Student: The target is a bacterial peptidase, possibly just one domain of it. Its sequence is: MIISFKHKGIEQFFETGSKKGIQADHASKLARLLDRLDSSTSPKDMDLPAYRLHTLKGREKGRWSVWVNGNWRLTFEFEGENVILVDYEDYH

The starting binder is a nanobody, numbered sequentially along its chain: EVQLVESGGGLVKPGGSLRLSCAASGFTSGPSLMAWFRQAPGKEREFVSAIRRLGRTYYVDSVKGRFTISRDNAKNSLYLQMNSLRAEDTAVYYCAAYYTPDYDEPGGFYWGQGTLVTVSS

What site does it face?

Tutor: It covers the target's N-terminal loop, with hydrophobic M1, I2 and I3, and nearby helices bearing acidic E11, E15, D35 and D38. All structures and binding effects here are computed, not measured.

Student: Does the nanobody substitution R56N improve binding?

Tutor: No, predicted binding worsens. R56 in CDR2 forms salt bridges with the target's D35 and D38, and the mutant has no reliable pose. Short, neutral asparagine probably cannot replace those bridges.

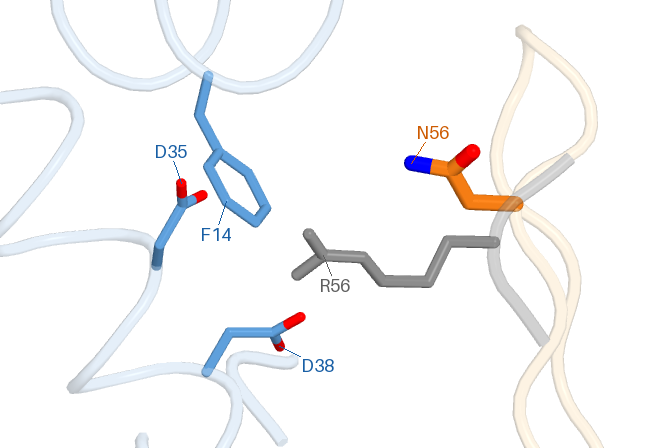
R56N is shown with the old side chain gray, the new one orange, and target residues F14, D35 and D38 blue. Dashes in these pictures mark polar contacts in a single prediction; the text goes by what most predictions agree on, which may be fewer bonds.

Student: Are R52K, Y98I and Y103L tolerated together?

Tutor: No, predicted affinity falls. R52 in CDR2 bridges to target E15 and D38, rests against F14 and hydrogen-bonds to I2's backbone. In CDR3, Y98 grazes the target, while Y103 lies against target K8 and Q12. No dependable pose emerges. Lysine may miss arginine's hydrogen-bonding geometry, but the three effects cannot be separated.

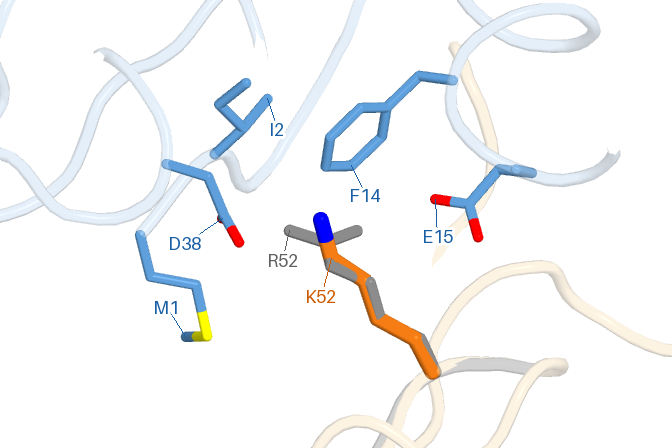
R52K is overlaid on the earlier pose near target I2, F14, E15 and D38.

Student: Is Y103W likely to be harmful?

Tutor: No, it is predicted to be neutral. Tryptophan lies against target K6 instead of K8 and Q12, apparently an even trade. The starting sequence remains the working design.

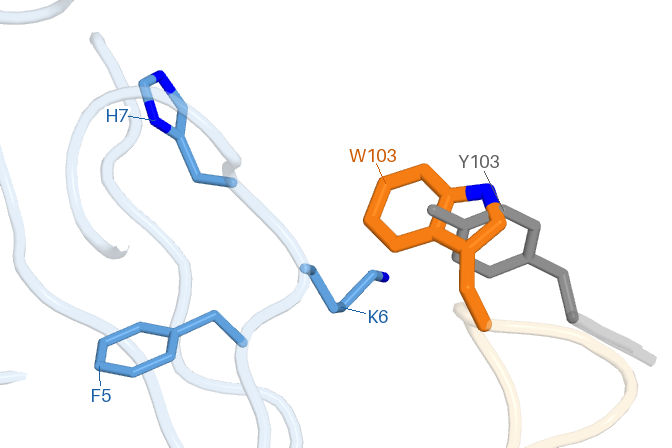
Y103W is shown in the new pose beside target F5, K6 and H7.

Student: Are L33I and R56D bad news?

Tutor: Yes, modelled binding suffers, and the pose is uncertain. L33 in CDR1 only brushes target I3. Aspartate at binder position 56 could repel target D35 and D38, though it is not tested alone.

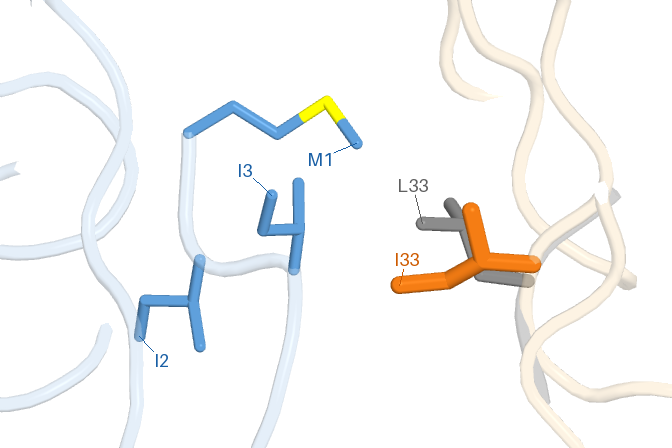
L33I is shown beside target M1, I2 and I3.

Student: Does L54R improve binding?

Tutor: No, the prediction is roughly neutral. L54 in CDR2 skims target E15 and T16. Arginine settles against T16 but gains no salt bridge, which may be why the extra charge adds little. It is not kept.

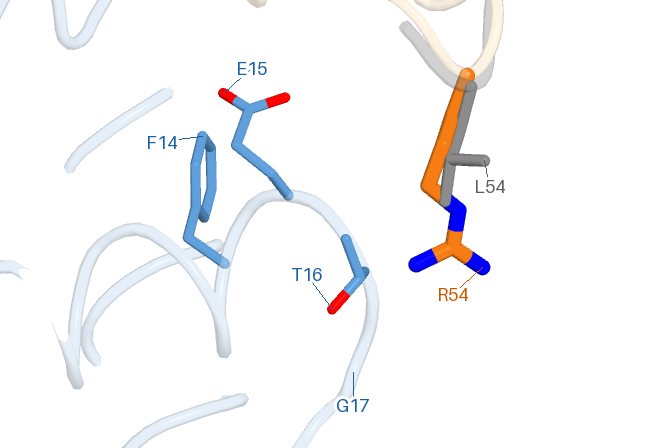
L54R is shown beside target F14, E15, T16 and G17.

Student: Are A50V, R52M and R53N tolerated?

Tutor: No, computed affinity drops. In CDR2, A50 touches target M1, R53 grazes target E15, and R52 supplies salt bridges that methionine cannot make. That loss is a plausible cause, but the mutant cannot be placed reliably and any of the three could contribute.

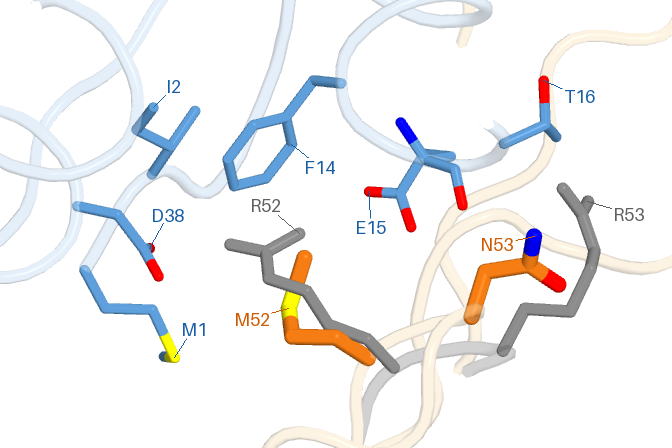
R52M and R53N are overlaid on the earlier pose near target I2, F14, E15 and D38.

Student: Are S32H, L54K and T100W likely to do harm?

Tutor: Yes, they are predicted to weaken binding. S32 in CDR1 sits against target E15, while L54 and CDR3's T100 make only glancing contacts. Larger side chains might crowd the helix, but without a trustworthy pose the contacts do not settle it.

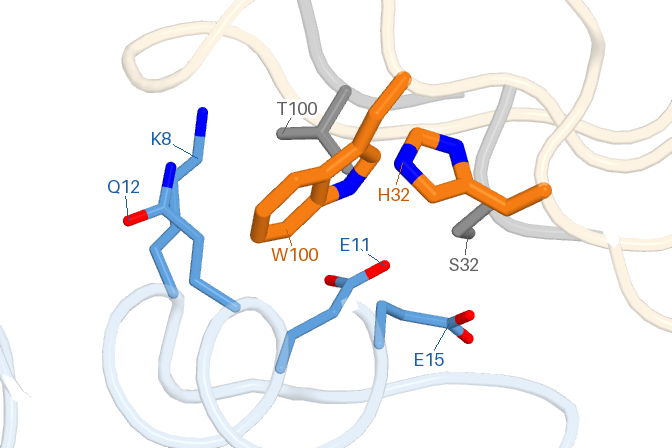
T100W and S32H are shown with target K8, E11, Q12 and E15.

Student: Is R56E bad news?

Tutor: Yes, predicted binding suffers, with no convincing pose. An acid replaces the partner of target D35 and D38. Since neutral asparagine also loses, the missing salt bridges are a likelier common cause than repulsion alone.

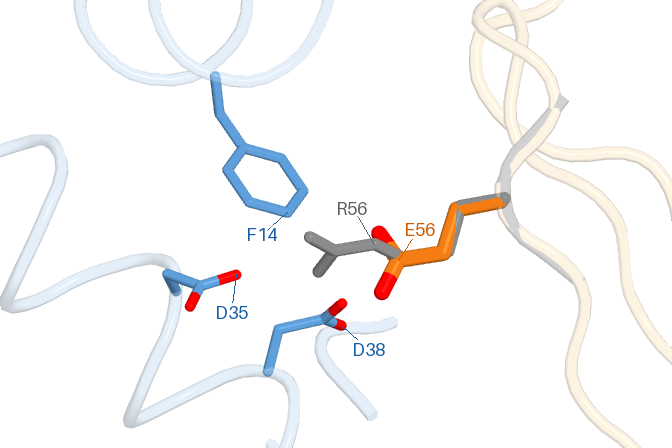
R56E is overlaid on the earlier pose near target F14, D35 and D38.

Student: Do Y58M, Y98V and Y103T improve binding?

Tutor: No, they make modelled binding worse and leave the pose unresolved. Y58 in CDR2 lies against target M1 and D38 and hydrogen-bonds to D38. Methionine lacks its ring and hydroxyl, but two CDR3 tyrosines disappear as well.

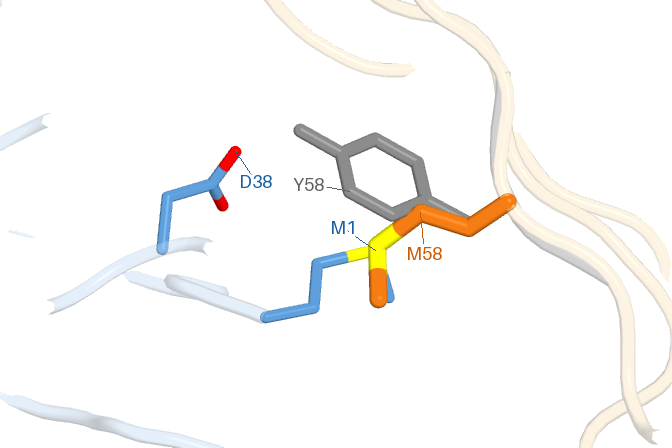
Y58M is overlaid on the earlier pose near target M1 and D38.

Student: Can the binder tolerate R52S, Y58D and Y103F?

Tutor: No, it loses predicted affinity and has no clear placement. Two partners of target D38 are removed and an acid arrives nearby. That seems more disruptive than deleting Y103's hydroxyl, though nothing isolates it.

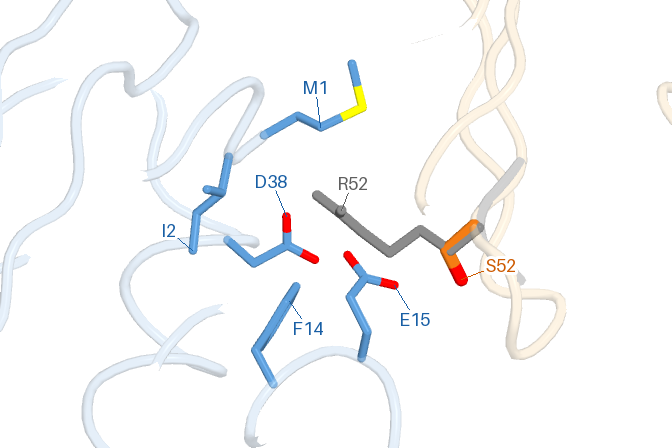
R52S is overlaid on the earlier pose near target I2, F14, E15 and D38.

Student: Is S32N likely to be harmful?

Tutor: No, it is predicted to help. Serine rests against target E15, whereas asparagine hydrogen-bonds to target E11. Its longer amide presumably reaches a carboxylate that serine cannot. S32N enters the working design.

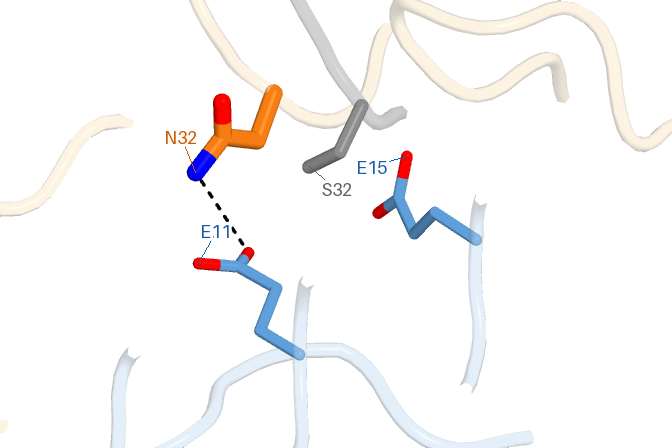
S32N is shown with target E11 and E15.

Student: Are Y98N and E105S bad news?

Tutor: No, good news: predicted binding rises greatly. Y98, by now lying against target I3 and S4, gives way to an asparagine that hydrogen-bonds to I3's backbone. Also in CDR3, E105 has no stable contact, while serine brushes target L85. The backbone of binder P106 gains a hydrogen bond to target S4.

The loop may seat better, and shedding negative charge may suit this acidic site, but neither substitution earns the credit alone. Both are kept.

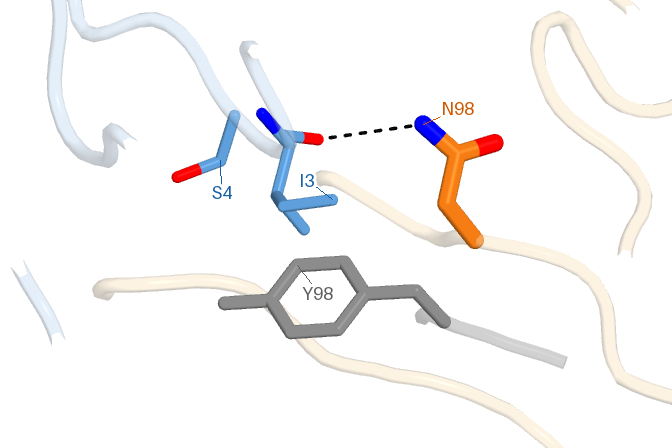
Y98N is shown with target I3 and S4.

Student: Do L33W, T100F and P106W improve binding?

Tutor: No, predicted binding is far worse, with no credible pose. L33 and T100 lightly touch the target around I3, and P106 nestles against target L85 while bonding to S4. Three bulky rings may simply not fit.

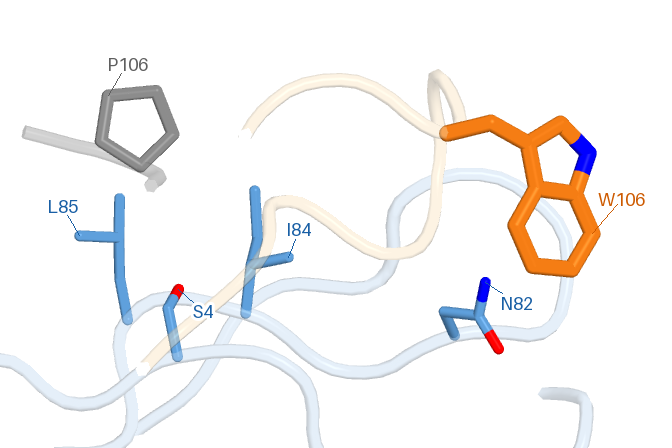
P106W is overlaid on the earlier pose near target S4, N82, I84 and L85.

Student: Is R52G tolerated?

Tutor: No, computed affinity falls sharply and the pose becomes uncertain. Glycine has no side chain to reach target I2, F14, E15 or D38, so this working design appears to depend on the arginine's network.

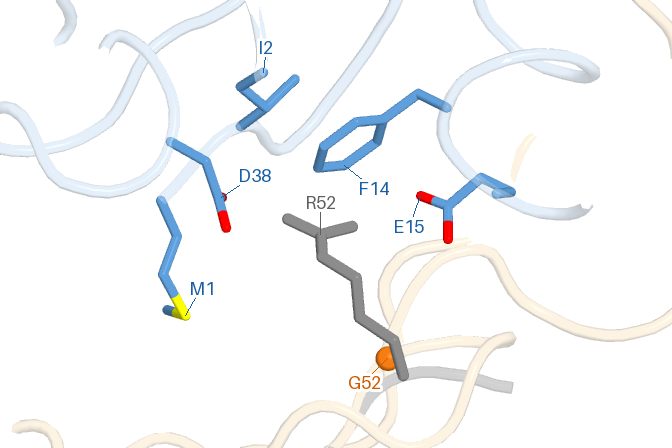
R52G is overlaid on the earlier pose near target I2, F14, E15 and D38.

Student: Are R52E, R56H and T100M likely to be harmful?

Tutor: Yes, the expected loss is large, and no reliable pose emerges. Both arginines that bridge to the target's acids go, one replaced by an acid itself. That probably outweighs changing T100's light contacts, though the effects are entangled.

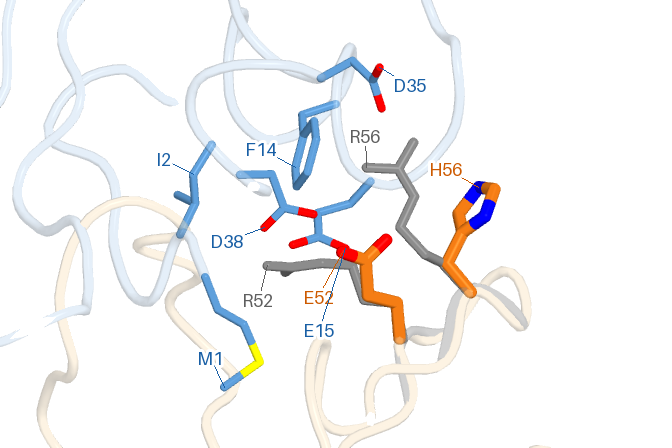
R52E and R56H are overlaid on the earlier pose near target E15, D35 and D38.

Student: Is T100S bad news?

Tutor: Yes, predicted binding suffers. Threonine grazes target I3, F5 and E11. Serine holds no lasting contact, and binder P106 loses its hydrogen bond to target S4. Threonine's methyl group may help position CDR3, so T100 stays.

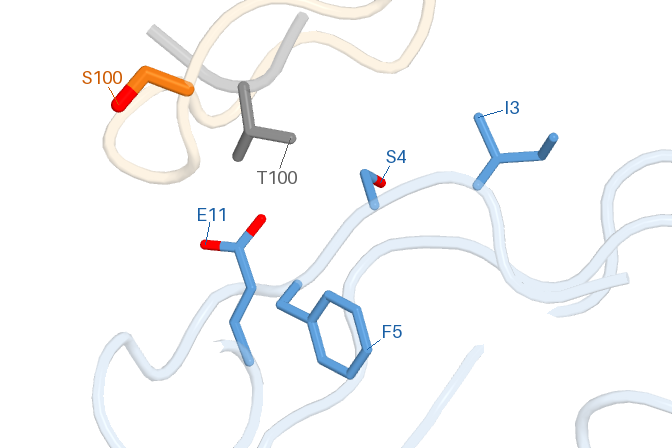
T100S is shown with target I3, S4, F5 and E11.

Student: Do Y58W and Y103Q improve binding?

Tutor: No, modelled binding is much worse, with no dependable placement. Y58 hydrogen-bonds to target D38, and Y103 now lies along target K6, H7, K8 and E11, hydrogen-bonding to E11. Losing either tyrosine's combination of ring and hydroxyl could matter.

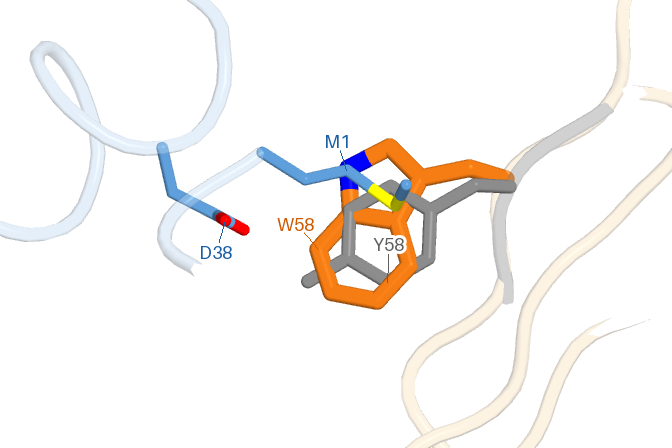
Y58W is overlaid on the earlier pose near target M1 and D38.

Student: Are R52G, N98Y and G108S tolerated together?

Tutor: Yes, and predicted affinity even improves. The pose shifts. G52 only grazes target E15, the restored Y98 trades the backbone hydrogen bond for packing against target I3 and S4, and CDR3 position 108 has no stable contact before or after.

Binder R53 gains a salt bridge to target E11 and a backbone hydrogen bond to E15, while binder L33 settles onto target I3. The binder gives up N32's contact with target E15, framework F47's with target M1, and P106's bond to target S4.

Since R52G alone is predicted to be very damaging, its companions apparently permit another arrangement in which R53 partly takes over. All three are kept.

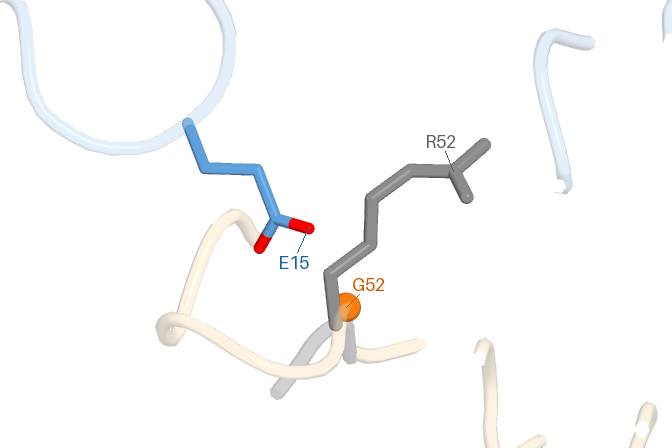
R52G is shown in the new pose beside target E15.

Student: Which design is best overall?

Tutor: That mutant, with a confidently modelled interface and far better predicted binding than the start. It carries S32N, R52G, E105S and G108S: EVQLVESGGGLVKPGGSLRLSCAASGFTSGPNLMAWFRQAPGKEREFVSAIGRLGRTYYVDSVKGRFTISRDNAKNSLYLQMNSLRAEDTAVYYCAAYYTPDYDSPGSFYWGQGTLVTVSS

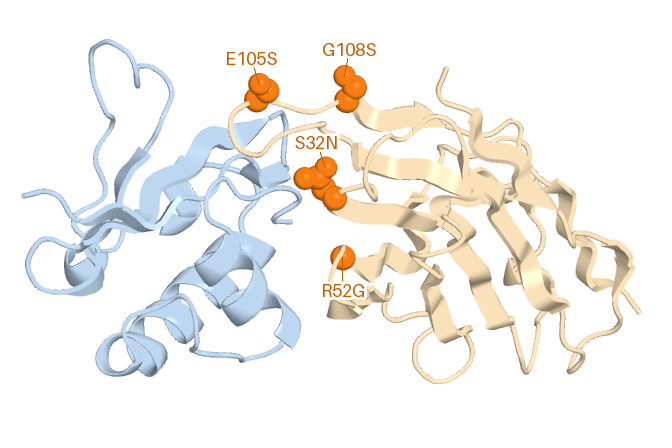
The final complex is shown with the target pale blue, the binder pale orange, and side chains differing from the start as orange spheres.

Student: What does this target want from a binder?

Tutor: The predictions favor arginines placed against its acids: R56 for target D35 and D38, plus R53 for target E11 in the final pose, or R52 for target E15 and D38 in the earlier one. They also favor tyrosine at 58, covering target M1 and hydrogen-bonding to D38. In the final pose, the backbone of binder residues 53 to 56 holds target E15, with binder L54 lying along that helix.

The target's loops suit hydrophobic and aromatic partners: binder L33, Y98 and F109 around target I3, and binder P106 against target I84 and L85. Asparagine is favored over serine at 32, though it ends up against target S4, and threonine over serine at 100 in the earlier pose.

The predictions argue against neutral or acidic replacements at 56, several bulky additions at once, and removing R52 without changes that support another pose.